Designing a nanobody against an ArsR family regulator

The nanobody covers a mixed surface on its target, an ArsR family transcriptional regulator from Alphaproteobacteria: the N-terminus, hydrophobic side chains on helices, and loop residues toward the C-terminus. All structures and binding effects described here are computed predictions, not measurements.

Target sequence: MSFEDFLAADARLTILKELARQSDGRLNETLLTTVLDTFGYKRSREWVRTQLRKLEELGAVTLMQAGTVLIASITRAGMDHVERRSLLEGVAKPSPEA

Starting nanobody: EVQLVESGGGVVQPGRSLRLSCAASGFTLSTYNMHWVRQAPGKGLEWIGNILTDGETNYNPSLKSLVTISRDDSTNTLYLQMNSLRAEDTAIYYCARPLIPGEAASGRFYWGKGTLVTVSS

Folding the sequences together gives this model.
Amino acid sequence: MSFEDFLAADARLTILKELARQSDGRLNETLLTTVLDTFGYKRSREWVRTQLRKLEELGAVTLMQAGTVLIASITRAGMDHVERRSLLEGVAKPSPEA
Amino acid sequence: EVQLVESGGGVVQPGRSLRLSCAASGFTLSTYNMHWVRQAPGKGLEWIGNILTDGETNYNPSLKSLVTISRDDSTNTLYLQMNSLRAEDTAIYYCARPLIPGEAASGRFYWGKGTLVTVSS
């Protein structure tokens, strides 16, 4: 596993944790790009979109196109990962201190 | 000031074991999820594993049976035990701390200086 692959798995966790903090479980990809930047992930919207599609493939989010922007919504499976009830392969394990 | 100083590298024969140390200063080691990362000559960085604040360890699946991460909170020191060393384990080994206490990782890290391990007969 490359360090880049490890970081992508952690960024996917960061995305799920941020979605889980939203009252409606949703954020658009532009806001998620900003969130990731605050955790030191200075990456393009295209890279973030790749993480979102991987999360959709894993069943952790659903994606909706709104114009040129994706909106991500966390699923029950995504919430179960964040809460350590059922862990997804390809997403970093959450820290005990949430 | 945050500092990470790795030690314990050197030349070892294939099949032998080696333990690396990472002395931390300027922060309490047990409040961060700490990582080991290596870089072989001419290659990119490879994640070895981490130890979480509660002591749980996670490993790169390709290295899982060969490495063990531990820490000693009384000396503020992180360890990497490596067994059955092979030529492909020749690399510079780094310890790394995320930006934020309790977060599994981050896009940026505080890095140690690295310690060179050369596996050669």

Numbering is sequential along each chain, not by an antibody scheme. At the start, the binder's framework meets target M1, F3 and F6, CDR2 reaches target R84, K93 and P96, and CDR3 spans target residues including L7, D10 and F39. Each mutant is made from, and compared with, the template, meaning the best design so far.

Mutant 1. A104N and G107V alter CDR3, where A104 grazes target D10, K93 and S95, and G107 shares a backbone hydrogen bond with target F39. Does binding drop? Prediction: Yes, it drops. N104 hydrogen-bonds to target D10 and S95, and V107 rests on target G40 and Y41. However, binder positions 100 and 107 lose target F39, and binder E103 loses its salt bridge to target K17. The losses may outweigh the gains, though neither change can be singled out.

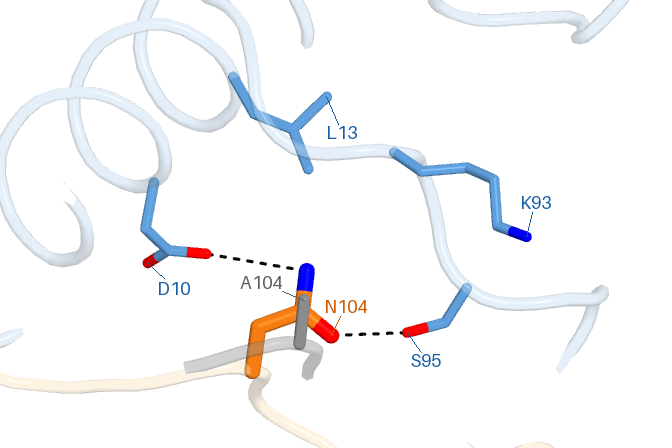
A104N beside target D10, L13, K93 and S95, with the old side chain gray, the new one orange and target residues blue. Each close-up shows one of several predicted models, with close polar atoms joined by dashes; a bond that most other predictions lack is treated as absent in the text.

Mutant 2. G107N replaces only the glycine bonded to the backbone of target F39. Should it be considered a gain-of-binding mutant? Prediction: No, it loses binding. N107 leans on target Y41 instead, while binder I100 and G102 lose target F39 and S95, respectively. Both replacements at 107 remove the backbone bond, suggesting that this loop shape suits glycine.

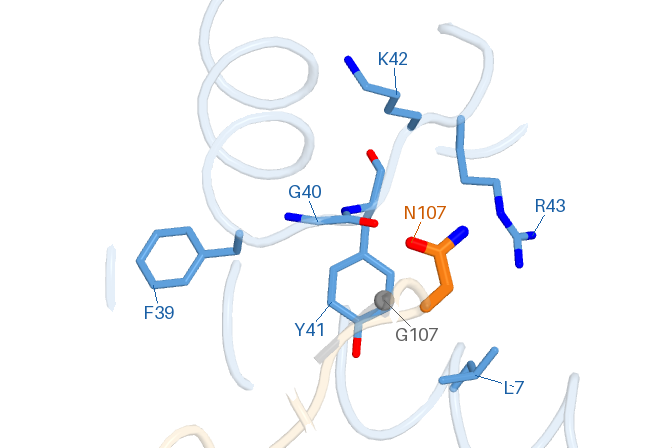
G107N with target L7 and the stretch from F39 to R43.

Mutant 3. N33I makes a CDR1 residue hydrophobic where it brushes target S95. Does this mutant outperform the template? Prediction: No, it underperforms. I33 keeps the same faint touch, so the contacts do not explain the loss.

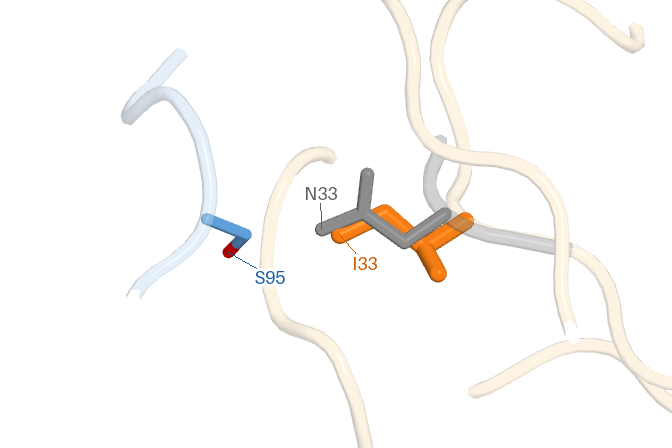
N33I beside target S95.

Mutant 4. L52M changes a CDR2 leucine that just reaches target P96, and L99N a CDR3 leucine with no lasting target contact. Does binding drop? Prediction: No, it climbs, and both changes enter the template. M52 lies against target K93, S95 and P96. Flexible, unbranched methionine may follow this loop better, although its effect cannot be separated from that of N99, which also makes no lasting contact.

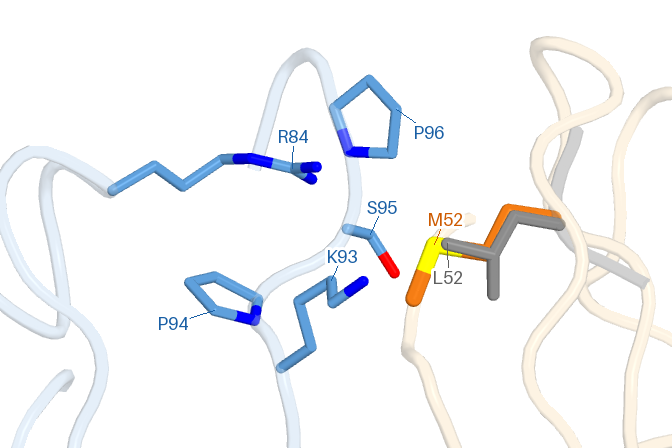
L52M with target R84 and K93 through P96.

Mutant 5. R108G and F109K alter CDR3, where R108 skims target F39 and G40, and F109 sits against target F3 and L7. Is this a gain-of-binding mutant? Prediction: No, it loses binding heavily. No reliable bound arrangement emerges, so new contacts cannot be read. A charged lysine plausibly suits the hydrophobic patch poorly, but glycine could also loosen the loop.

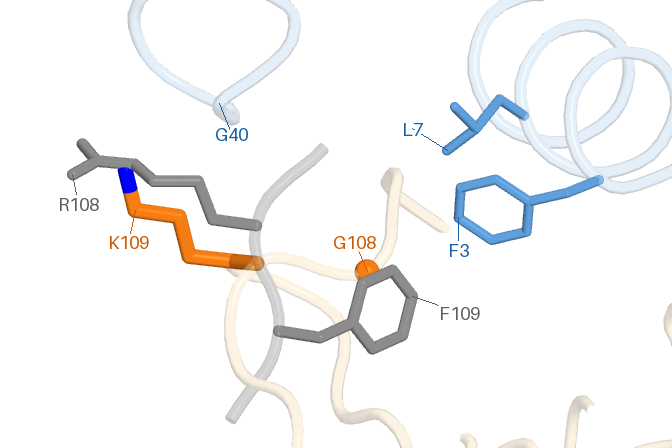
R108G and F109K with target F3, L7 and G40.

Mutant 6. A105G trims a CDR3 alanine that touches target F6 and D10 and hydrogen-bonds to the latter through its backbone. Does this mutant outperform the template? Prediction: Yes, it outperforms, and A105G is carried forward. G105 has no persistent target contact, and binder G102 loses its bond to target S95. The contacts do not explain the gain; perhaps glycine lets the loop relax.

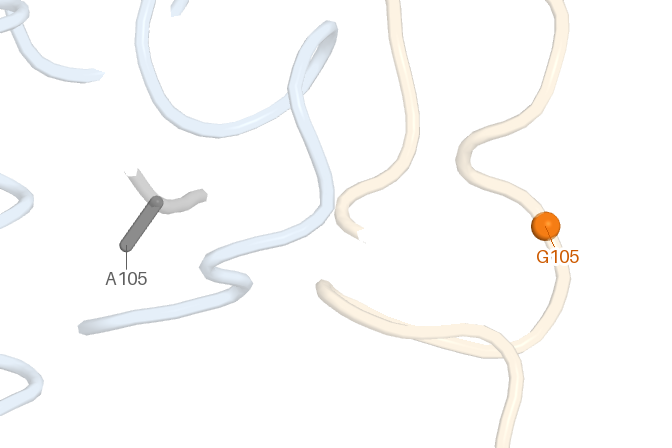
A105G, with the old binder laid onto the new pose and no target residue near enough to draw.

Mutant 7. H35A shortens a CDR1 residue resting on target F6, and D54L replaces a CDR2 residue against target P96. Does binding drop? Prediction: Yes, it drops. A35 no longer reaches the target, and L54 only grazes target P96, E97 and A98. Both positions give up packing, so either could be responsible.

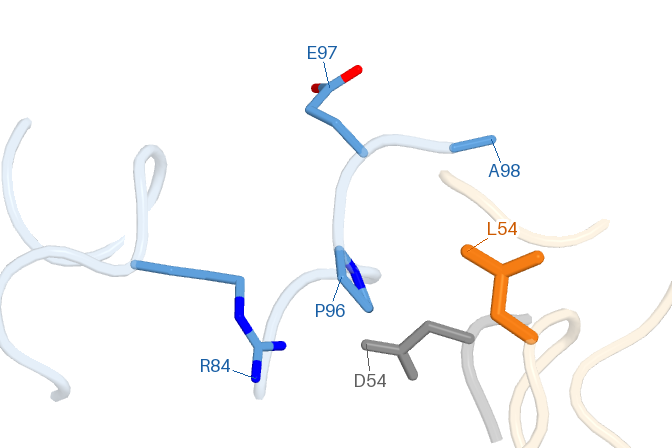
D54L with target R84, P96, E97 and A98.

Mutant 8. P101S replaces a CDR3 proline that has no stable contact with the target. Should it count as a gain in binding? Prediction: No, it loses binding. Serine makes no stable contact either, leaving no direct explanation. Proline's rigid ring may help shape the loop.

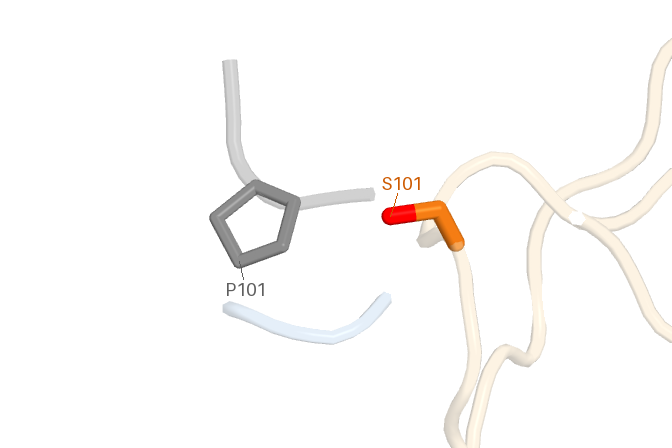
P101S, with the old binder overlaid on the new pose and no target residue within drawing range.

Mutant 9. T53K adds a positive charge at a CDR2 position with no regular target partner. Does this mutant outperform the template? Prediction: No, it underperforms. K53 brushes target P96, and binder G102 regains its bond to target S95. Neither contact accounts for the loss, which shows that an added hydrogen bond need not mean a better design.

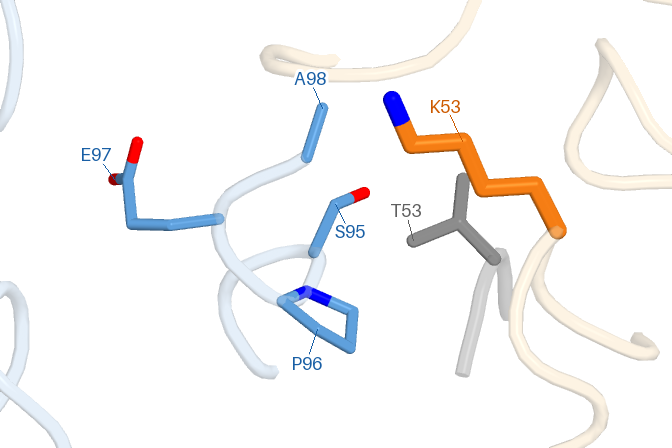
T53K beside target S95 through A98.

Mutant 10. F109V shrinks the CDR3 side chain that lies against target F3 and L7. Does binding drop? Prediction: Yes, it drops sharply. The binder can no longer be placed with confidence. Valine is still hydrophobic, so the patch probably needs phenylalanine's reach or flat ring as well.

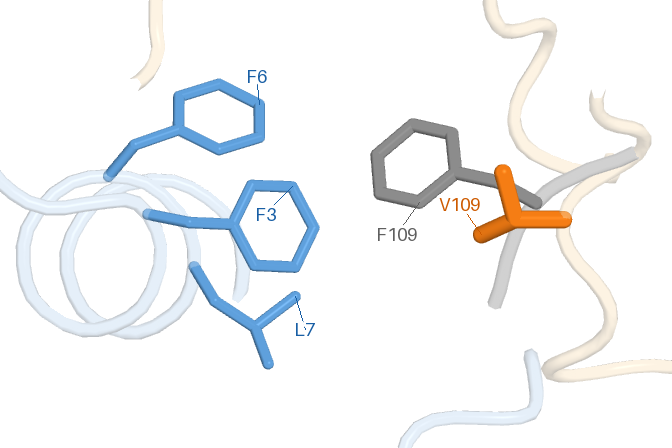
F109V laid onto the earlier design's pose, with target F3, F6 and L7.

Mutant 11. D54Q removes a charge next to target P96, while F109L replaces the ring touching target F3 and L7. Is this a gain-of-binding mutant? Prediction: No, it loses binding. Q54 keeps target P96 and binder M52 gains target P94, but L109 holds only target F3. Leucine may be an incomplete substitute for the ring, although D54Q could contribute.

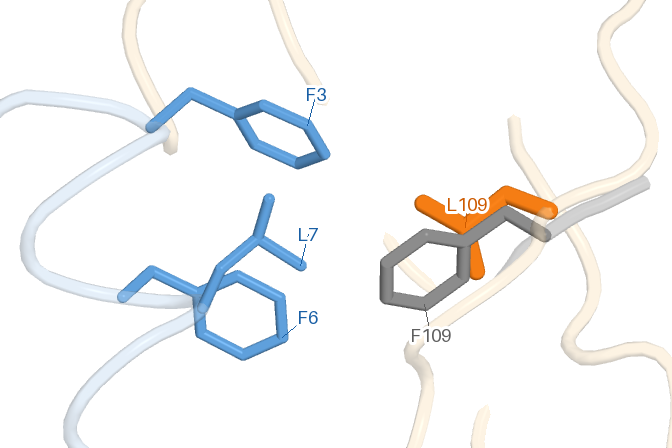
F109L with target F3, F6 and L7.

Mutant 12. T53P alters a CDR2 residue without a firm target contact, and A104R enlarges a CDR3 alanine that now rests on target F39. Does this mutant outperform the template? Prediction: No, it underperforms. P53 skims target S95, binder M52 loses that serine, and R104 finds no lasting partner. Either loss of packing could matter, and a long, charged arginine may fit poorly where alanine sat.

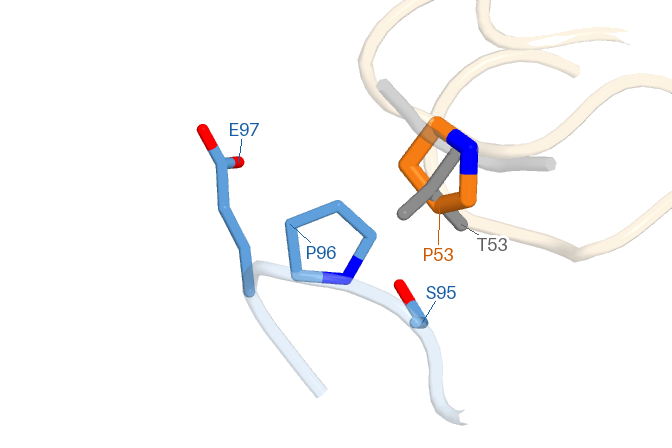
T53P beside target S95, P96 and E97.

Mutant 13. R108L puts a hydrophobic residue in place of the CDR3 arginine that lightly touches target F39 and G40. Does binding drop? Prediction: Yes, it drops steeply. The binder shifts, with L108 settling on target F3 and F6 while F109 loses target F3. Binder G102 bonds to target S95, and A104 gains target K17 and P94. Leucine may compete with its neighbor for the hydrophobic patch, favoring a poorer arrangement.

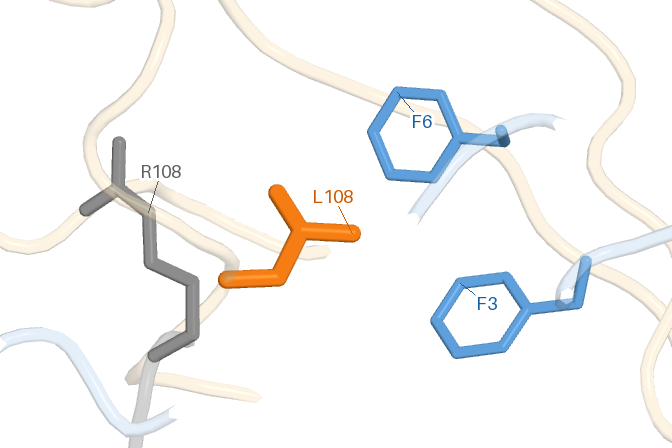
R108L with target F3 and F6, the old binder laid onto the new pose.

Mutant 14. E56Y replaces the CDR2 glutamate that forms salt bridges with target R84 and K93. Should it be considered a gain-of-binding mutant? Prediction: No, it loses binding. Y56 makes only glancing contact with target K93. The likely cause is that neutral tyrosine cannot balance these positive charges.

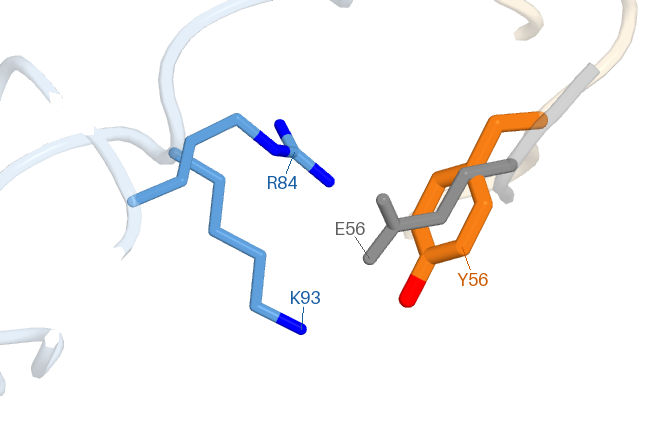
E56Y with target R84 and K93.

Mutant 15. R108W swaps the arginine skimming target F39 and G40 for a large aromatic residue. Does this mutant outperform the template? Prediction: No, it underperforms. W108 just reaches target G40, so the contacts explain little. Together with R108L, this suggests that the position prefers a water-friendly side chain to a hydrophobic one.

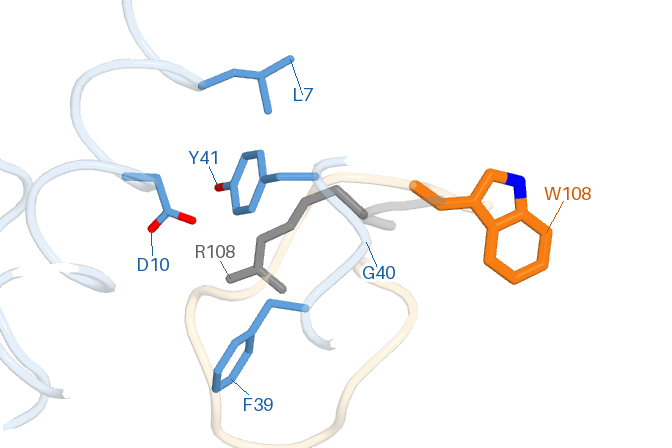
R108W with target L7, D10, F39, G40 and Y41.

Mutant 16. T53P is paired with A104G; T53 has no firm target contact, and A104 rests on target F39. Does binding drop? Prediction: No, it holds about steady, and the template is kept. P53 grazes target S95, while binder G104 and G102 form backbone hydrogen bonds with target T38, perhaps offsetting the lost packing. Mutant 12 differs only at 104, so alongside P53, glycine appears better tolerated than arginine.

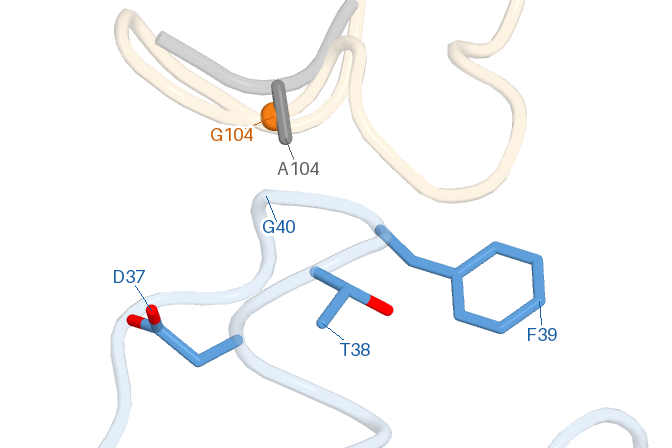
A104G beside target D37, T38, F39 and G40.

The best design carries L52M, L99N and A105G. It is predicted to bind far better than the starting nanobody, with moderate confidence in the modelled interface.

Final sequence: EVQLVESGGGVVQPGRSLRLSCAASGFTLSTYNMHWVRQAPGKGLEWIGNIMTDGETNYNPSLKSLVTISRDDSTNTLYLQMNSLRAEDTAIYYCARPNIPGEAGSGRFYWGKGTLVTVSS

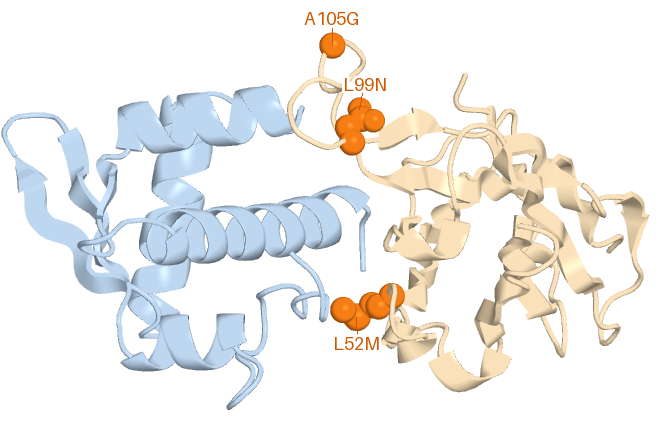
The whole final complex, with the target pale blue, the binder pale orange and side chains that differ from the start as orange spheres.

The predictions favor a hydrophobic, largely aromatic surface around target F3, F6 and L7. Binder V37, L45, W47, F109 and W111 surround target F3, while binder H35 and W47 cover target F6 and binder N60 holds target M1. The framework positions are untested, but 109 favors phenylalanine: every mutant replacing it fares worse. In CDR2, the predictions favor acidic E56 opposite target R84 and K93, with binder N58 hydrogen-bonding to that lysine and M52 and D54 lying along target S95 and P96. Methionine's benefit is seen only together with L99N.

In CDR3, the predictions favor proline at 101, a small residue at 104, glycine at 105 and 107, and arginine at 108. They argue against shrinking F109, replacing the charge at 56, putting lysine at 53, or adding hydrophobic side chains at 33 or 108, even though some of these binder positions scarcely meet the target.